# Designing a nanobody against a GYD domain-containing protein

Our target is a GYD domain-containing protein from Planctomycetota.

Target sequence: MVRYLVLLKFTDQGIRNVADSIDRATAFRKAARDKGAEVEAHFWTLGAYDGVFILRAPDEATAAGLVLGLGHTASVSTNMLRAFDEAEFEEVLGHAT

Starting nanobody sequence: QVQLQESGGGLVQPGGSLRLSCAASGTSFIYYGMGWYRQAPGKERELVASIYGDGDINYAESVEGRFTISRDNVKNTLYLQMNSLKPEDTAMYYCRDLFSGSWGQGTQVTVSS

Folding the sequences together gives this model.
Amino acid sequence: MVRYLVLLKFTDQGIRNVADSIDRATAFRKAARDKGAEVEAHFWTLGAYDGVFILRAPDEATAAGLVLGLGHTASVSTNMLRAFDEAEFEEVLGHAT
Amino acid sequence: QVQLQESGGGLVQPGGSLRLSCAASGTSFIYYGMGWYRQAPGKERELVASIYGDGDINYAESVEGRFTISRDNVKNTLYLQMNSLKPEDTAMYYCRDLFSGSWGQGTQVTVSS
Repeated sequence: MVRYLVLLKFTDQGIRNVADSIDRATAFRKAARDKGAEVEAHFWTLGAYDGVFILRAPDEATAAGLVLGLGHTASVSTNMLRAFDEAEFEEVLGHAT
Repeated sequence: QVQLQESGGGLVQPGGSLRLSCAASGTSFIYYGMGWYRQAPGKERELVASIYGDGDINYAESVEGRFTISRDNVKNTLYLQMNSLKPEDTAMYYCRDLFSGSWGQGTQVTVSS
């Protein structure tokens, strides 16, 4: 399982149709579950970004495919961050030495 | 963008049946989530039924047991089977792609004695 933090900004189309945002998120979360992934948390945010969600997926291709589908709606731009928890990051540190 | 076209509306007597279809064209994520909505004159547009990629189906209380939503992902088509129609079901019926936010143009259903 791999985890991503996905940062979102509304496009011009996305903000003009912002009333669609909750339904889109519901459809995305259910599509993710059908593919063996899970949206662990999702917030709409104010500031530099308009939203963030945490995606846990069986592999990188599954995560990338789901996020590409979201971008294809032209409603949000996405910035994927590969996330490591403490145990995973300990393994990463092992490669730095 | 997905384009949606409804069909199958018409005039029917109370107690009758109709089957609505919604054909999706273009790049479509129809398996993510689709819904049927209706709008009667002077009323707000309301959700009638929805179907999601995980198979979750929801119905408005007023149509439960009488209407059935289904989809054919090969044909990119959404259906609404409407049985036991009542005059209060008279409305313009719209399909909607819940993921993209796209709406169809609507098909009129009129139930009159």

All structures and outcomes here are computed predictions rather than measurements, and real binding may differ.

## Charged contacts and the aromatic core

We begin with D56F in the nanobody's CDR2, numbering residues sequentially along each chain. The modelled interaction gets much weaker. Asp56 forms a salt bridge with the target's Lys30, and with phenylalanine in its place the nanobody has no reliable predicted position. Losing the negative charge is the likely cause. The starting sequence remains our best so far, the incumbent.

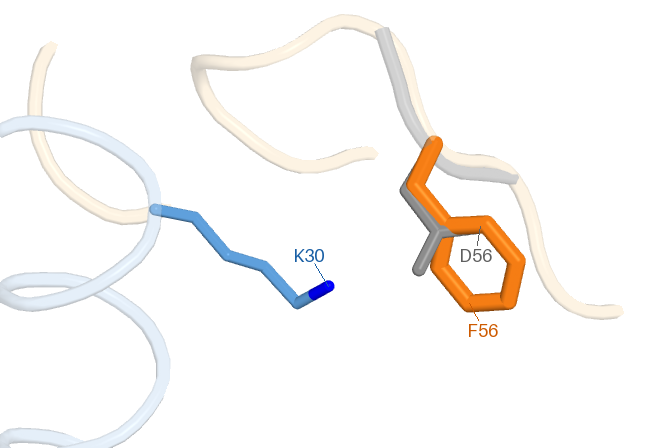
D56F beside target Lys30, overlaid on the earlier pose, with the old side chain gray, the new one orange and the target blue. Dashes in these pictures mark polar contacts in a single prediction; the text counts only contacts that most of the models share.

Next we combine Y32F in CDR1 with F99Q and S100D in CDR3, and the predicted interaction weakens sharply. In the incumbent, Tyr32 rests on target Ala31 and the backbone of Ser100 hydrogen-bonds to target Arg24. Phe99 lies among the target's Arg24, Ala27, Phe28, Gly69, Leu70 and Thr73. A polar glutamine probably suits that largely nonpolar patch poorly, though we cannot separate the three substitutions.

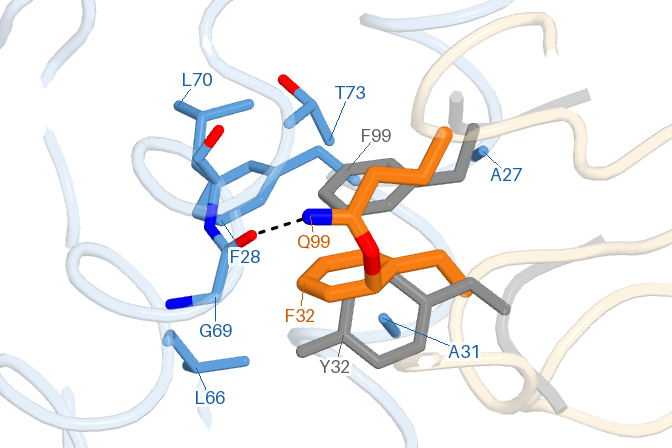
F99Q and Y32F, with target residues including Phe28, Ala31 and Leu70.

What about R96F in CDR3? It leaves the modelled interaction far weaker. Arg96 makes salt bridges to Asp20 and Asp23 on a target helix. A neutral ring cannot pair with those carboxylates, which may be why no convincing complex emerges.

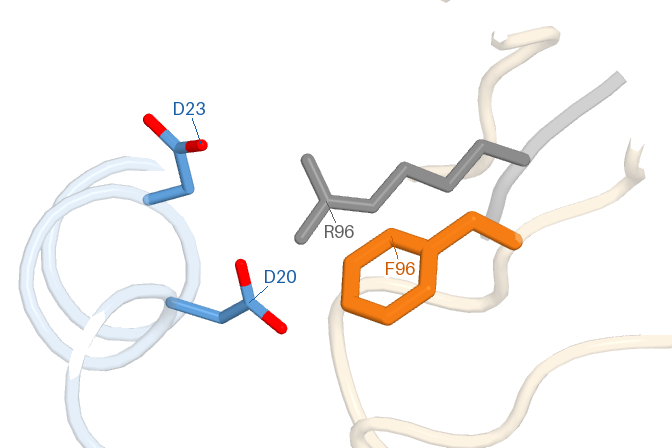
R96F opposite the target's Asp20 and Asp23.

Now take Y32W. The modelled interaction gets stronger, and this design becomes the incumbent. Tyrosine packs against target Ala31, whereas tryptophan keeps that contact and also reaches Phe28, Leu66 and Gly69. The larger ring presumably buries more of the same hydrophobic surface that the nanobody's Phe99 uses. We carry Trp32 forward.

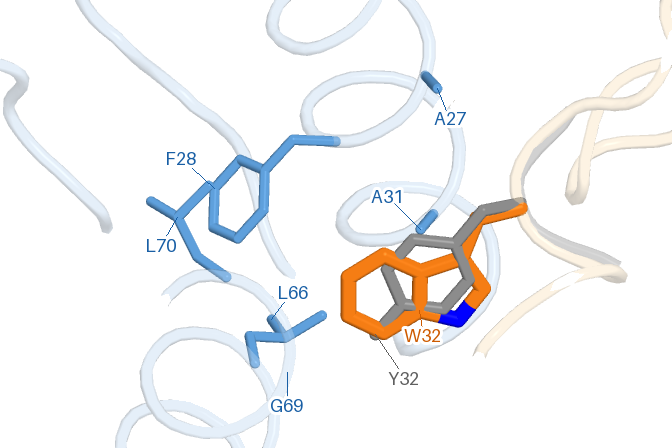
Y32W among target residues including Phe28, Ala31, Leu66 and Gly69.

## CDR3 and the hydrophobic patch

The next design also introduces tryptophan, as F99W. Here the predicted interaction becomes much weaker. Phe99 combines its ring packing with a backbone hydrogen bond to target Arg24, and a bulkier side chain may be unable to fit while preserving both. That is an inference, since the variant's placement is too uncertain to inspect.

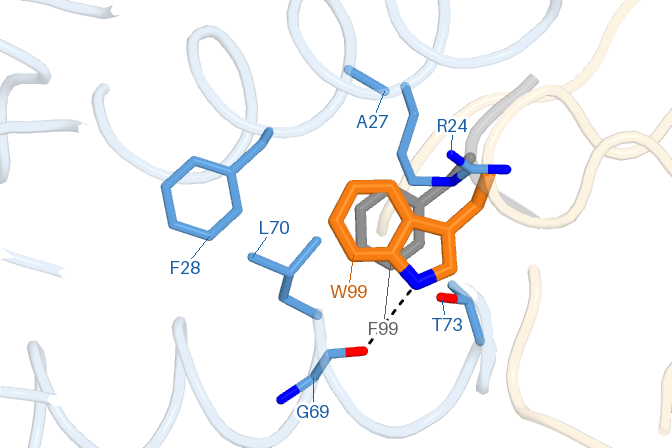
F99W with the target's Arg24, Ala27, Phe28, Gly69, Leu70 and Thr73.

Changing three neighbours together, L98V, F99V and S100G, greatly weakens the modelled interaction. Leu98 and Ser100 only graze the target in the incumbent, so suspicion falls on the loss of Phe99. Valine is hydrophobic but has much less reach than a phenyl ring. Glycine could also loosen the loop, and this design cannot distinguish those effects.

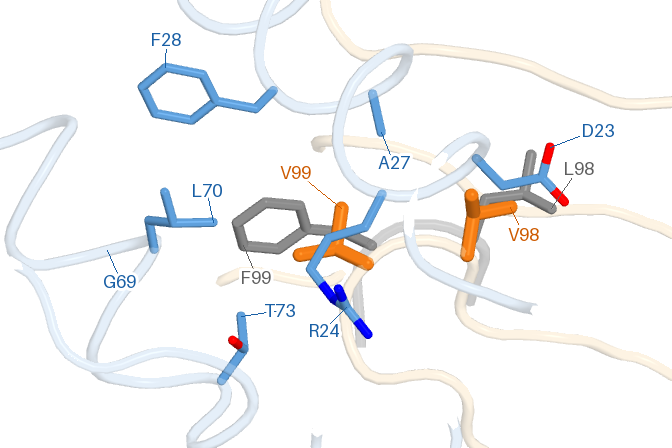
F99V and L98V near target residues including Asp23, Arg24 and Phe28.

## Around the edges of the patch

Consider F29Y, Y52F and G101I, one substitution in each CDR. The computed interaction is far weaker. In the incumbent, Phe29 lies against target Gly69 and His72, Tyr52 covers target Thr26, Ala27 and Lys30, and Gly101 just brushes target Asp20. We have added a hydroxyl, removed another and put a branched side chain where there was none. Without a dependable structure, we cannot say which matters.

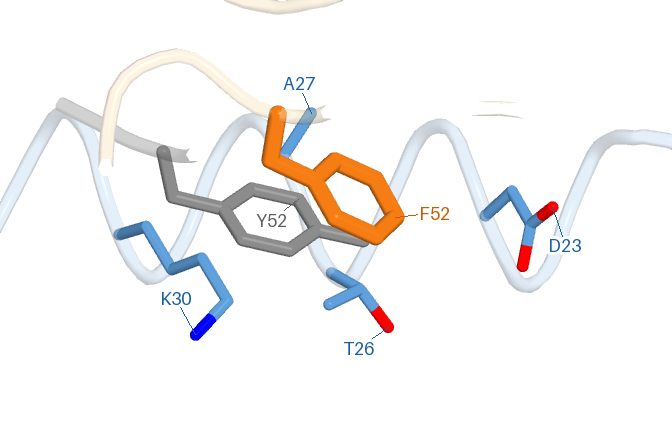
Y52F alongside target Asp23, Thr26, Ala27 and Lys30.

With F29D alone, the modelled interaction grows stronger. Phe29's packing against target Gly69 and His72 disappears, and the aspartate finds no lasting partner. The new contacts come from the nanobody's Tyr31, which now packs against target Ala31 and hydrogen-bonds to both its backbone and target Asp34. Perhaps replacing the ring lets CDR1 settle differently, so that the benefit appears at a nearby residue. The incumbent now carries F29D and Y32W.

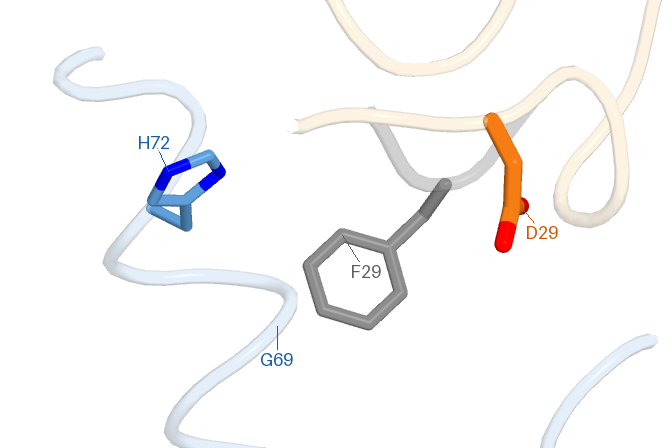
F29D with the target's Gly69 and His72.

## Along the helix from Asp20 to Lys35

Our next design brings together Y31D, G53A and D54T, and gives a much weaker predicted interaction. Besides its hydrogen bonds, Tyr31 lies against target Ala31, Asp34 and Lys35. Gly53 skims target Asp34, and the nanobody's Asp54 leans on target Lys30. Aspartate at position 31 removes the ring and could repel Asp34, a plausible explanation, although the other substitutions may contribute.

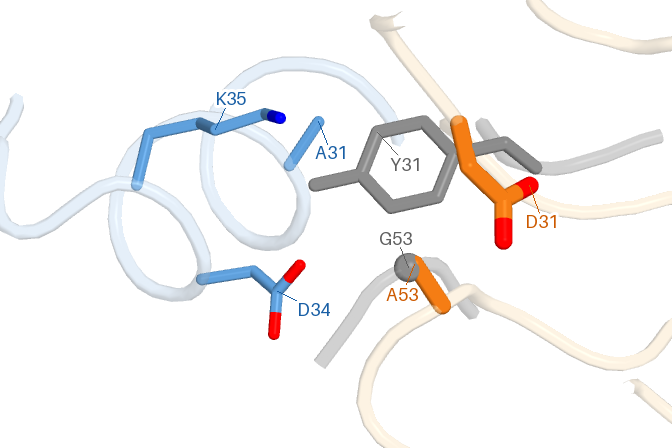
Y31D and G53A facing target Ala31, Asp34 and Lys35.

Then comes G53R, under which the modelled interaction weakens drastically. Gly53 makes only glancing contact with target Asp34. You might imagine arginine forming a salt bridge there, but the prediction yields no trustworthy arrangement at all. There may be too little room for such a long side chain beside the helix.

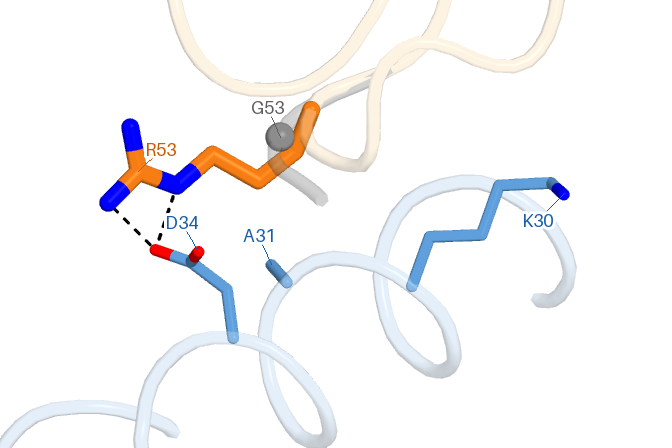
G53R near the target's Lys30, Ala31 and Asp34.

Suppose we make Y31W, D56F and F99Y together. The interaction in the model gets far weaker. These substitutions remove the hydroxyl of Tyr31, take away Asp56's charge beside target Lys30, and add a polar group to Phe99 in its hydrophobic setting. D56F is already damaging alone in the starting design, so we learn little about the other two.

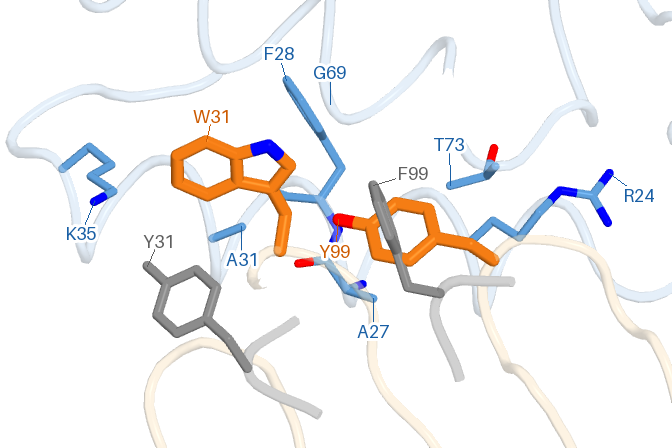
F99Y and Y31W with target residues including Phe28, Ala31 and Lys35.

G101I by itself makes the predicted interaction much weaker. Gly101 has only marginal contact with target Asp20 and Arg24, so lost contacts hardly explain this. Glycine can adopt backbone shapes that isoleucine cannot, and CDR3 may need that freedom, or simply the space. This substitution could also be enough to account for the earlier result with F29Y and Y52F.

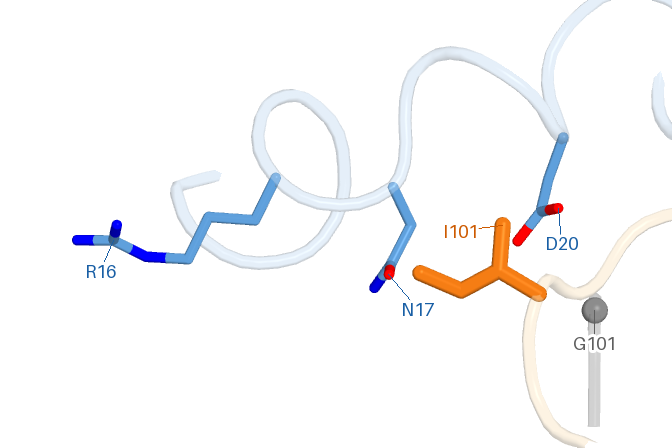
G101I overlaid on the earlier pose, with target Arg16, Asn17 and Asp20.

## CDR2 and CDR1 around Lys30 and Ala31

We return to position 56 with D56A, and the modelled interaction gets far weaker. Asp56 both packs against target Lys30 and pairs with its charge. Since a small alanine and a large phenylalanine each cause a severe loss, bulk is an unlikely common explanation. The missing carboxylate fits both.

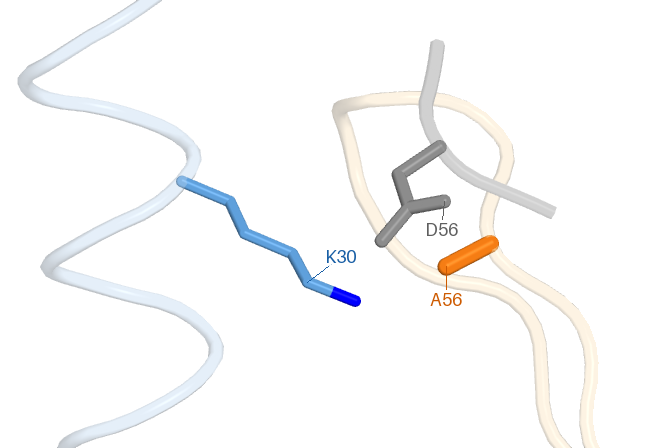
D56A next to the target's Lys30.

For Y52S, the result is a greatly weakened predicted interaction. Tyr52 lays its ring across target Thr26, Ala27 and Lys30. Serine still offers a hydroxyl but is too short to cover that turn of helix, suggesting that the ring is what counts.

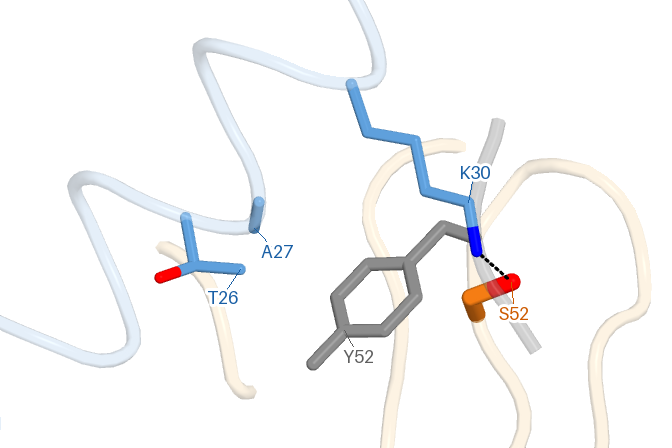
Y52S beside target Thr26, Ala27 and Lys30.

Now we try D29S, W32Y and N58K. Together they leave the computed interaction much weaker. Neither Asp29 nor Asn58 holds a consistent contact with the target, while Trp32 spans its Phe28, Ala31, Leu66 and Gly69. Returning to tyrosine probably gives up an earlier gain. Yet the starting design forms a predicted complex with Tyr32, so the other changes may matter too.

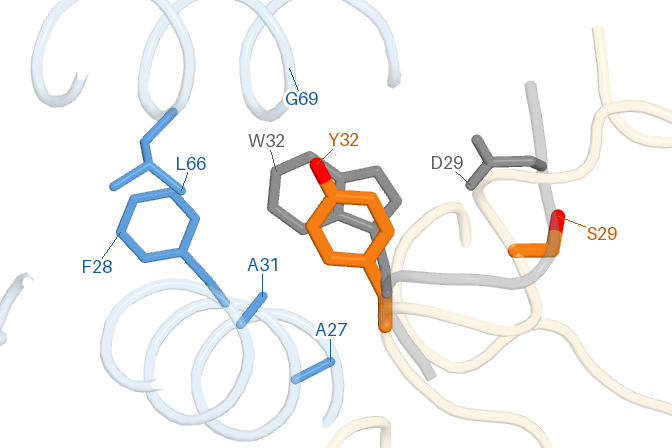
W32Y and D29S with target Ala27, Phe28, Ala31, Leu66 and Gly69.

With G53S, the modelled interaction gets weaker, though less dramatically, and we still have a complex to examine. Where glycine only skims target Asp34, serine packs against target Ala31 and hydrogen-bonds to its backbone. Meanwhile the nanobody's Tyr31 loses its own hydrogen bond to that backbone and its packing against Asp34. Serine seems to gain contacts at its neighbour's expense. The incumbent still carries just F29D and Y32W.

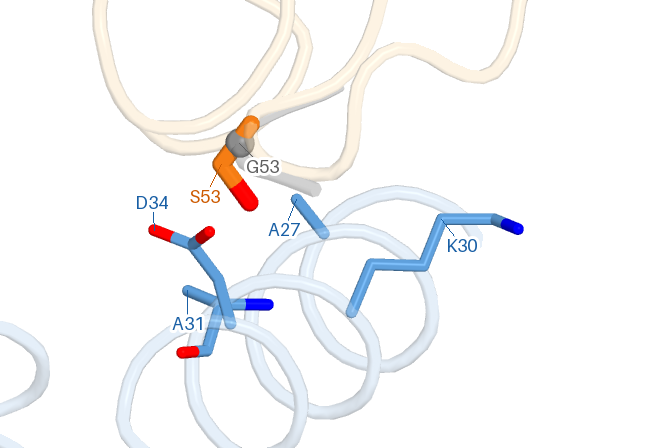
G53S among the target's Ala27, Lys30, Ala31 and Asp34.

## The acidic patch and the adjoining helical face

Back in CDR3, R96Y weakens the predicted interaction severely. Arg96 pairs with target Asp20 and Asp23, and tyrosine, like phenylalanine before it, leaves the nanobody without a well-defined placement. A hydroxyl can donate a hydrogen bond, but apparently that cannot stand in for a positive charge here.

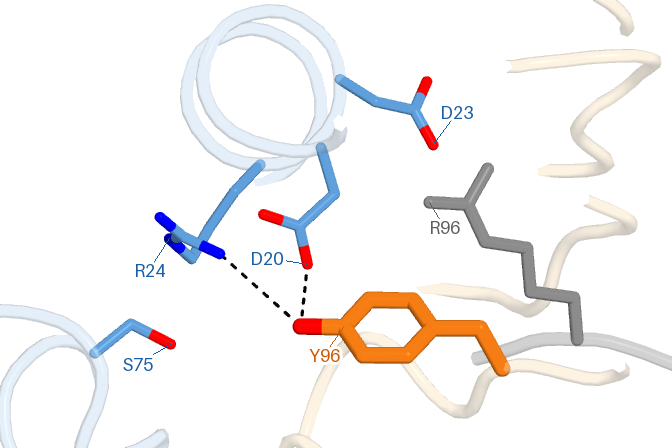
R96Y with target Asp20, Asp23, Arg24 and Ser75.

Next we combine Y52F, G53A and R96K. The modelled interaction becomes stronger, and all three substitutions join the incumbent. Phe52 covers target Thr26, Ala27 and Lys30 as tyrosine does, so the hydroxyl looks dispensable. Ala53 adds packing against target Ala31. Lys96 retains the salt bridge to target Asp20, though not the one to Asp23.

Notice that Tyr31 keeps its packing against target Asp34, which it loses with Ser53, although its hydrogen bond to the Ala31 backbone is absent in both designs. Alanine may be the less disruptive neighbour, but we cannot credit any single substitution. Notice also that Y52F and G53A each appear in an earlier, much weaker prediction: a poor combination does not condemn all its members.

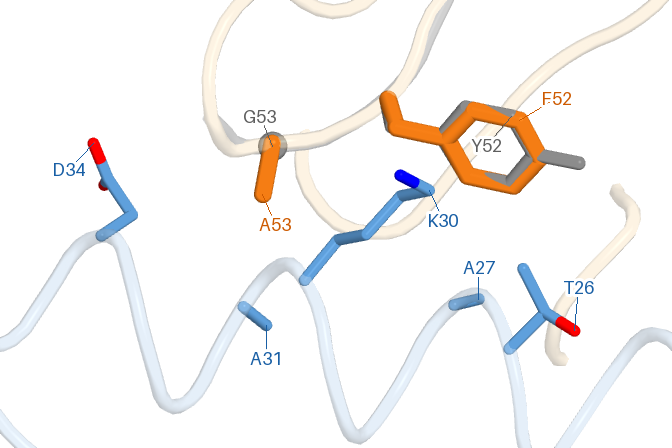
Y52F and G53A along target Thr26, Ala27, Lys30, Ala31 and Asp34.

On this incumbent we make T27H, W32M and L98N, and the modelled interaction gets much weaker. Before the change, Thr27 scarcely meets target His72, Trp32 covers the hydrophobic patch, and Leu98 rests against target Asp23. Flexible methionine may be a poor replacement for tryptophan's broad ring, and asparagine may lose leucine's packing. The complex is too uncertain for us to divide the blame.

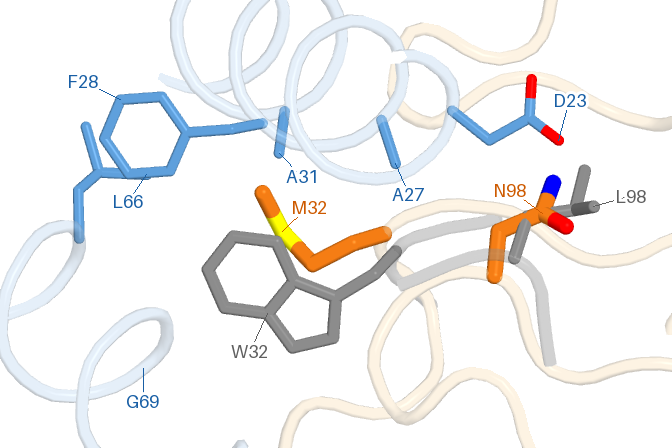
W32M and L98N overlaid on the earlier pose, with target residues including Asp23, Phe28 and Leu66.

## What this surface asks of a binder

The best design overall carries F29D, Y32W, Y52F, G53A and R96K. Its interface is confidently predicted, and its modelled interaction is far stronger than that of the starting nanobody.

Final sequence: QVQLQESGGGLVQPGGSLRLSCAASGTSDIYWGMGWYRQAPGKERELVASIFADGDINYAESVEGRFTISRDNVKNTLYLQMNSLKPEDTAMYYCKDLFSGSWGQGTQVTVSS

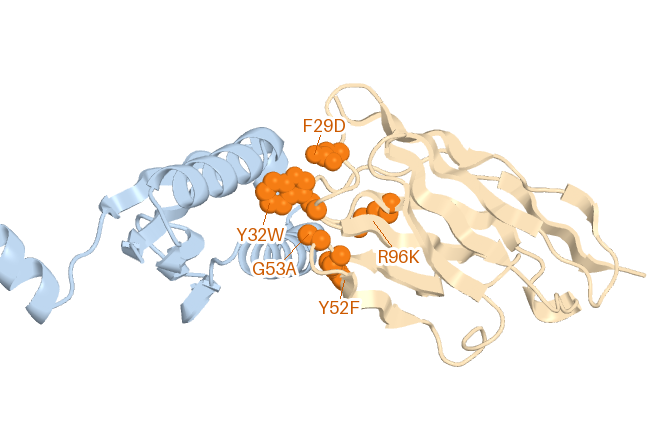
The whole final complex, with the target pale blue, the nanobody pale orange and the side chains that differ from the start as orange spheres.

So what do the predictions favor? First, they favor aromatic rings matched to their sites. The nanobody's Trp32 and Phe99 share the hydrophobic surface around target Phe28 and Gly69. Position 32 benefits from tryptophan, while position 99 fares much better with phenylalanine. A ring at position 52 covers the target helix near Ala27, apparently without needing a hydroxyl, and Tyr31 supplies packing and a hydrogen bond at target Asp34.

Second, they favor complementary charges around that core. The nanobody's Asp56 pairs with target Lys30, and arginine or lysine at position 96 pairs with target Asp20. Its Asp54 also pairs with target Arg33, although no design tests that position alone.

Third, they favor small residues at two nanobody positions, glycine or alanine at 53 and glycine at 101, along with aspartate over phenylalanine at 29. They argue against removing the charge at 56 or 96, replacing the ring at 52 with serine, putting arginine or serine at 53, and adding bulk at 99 or 101.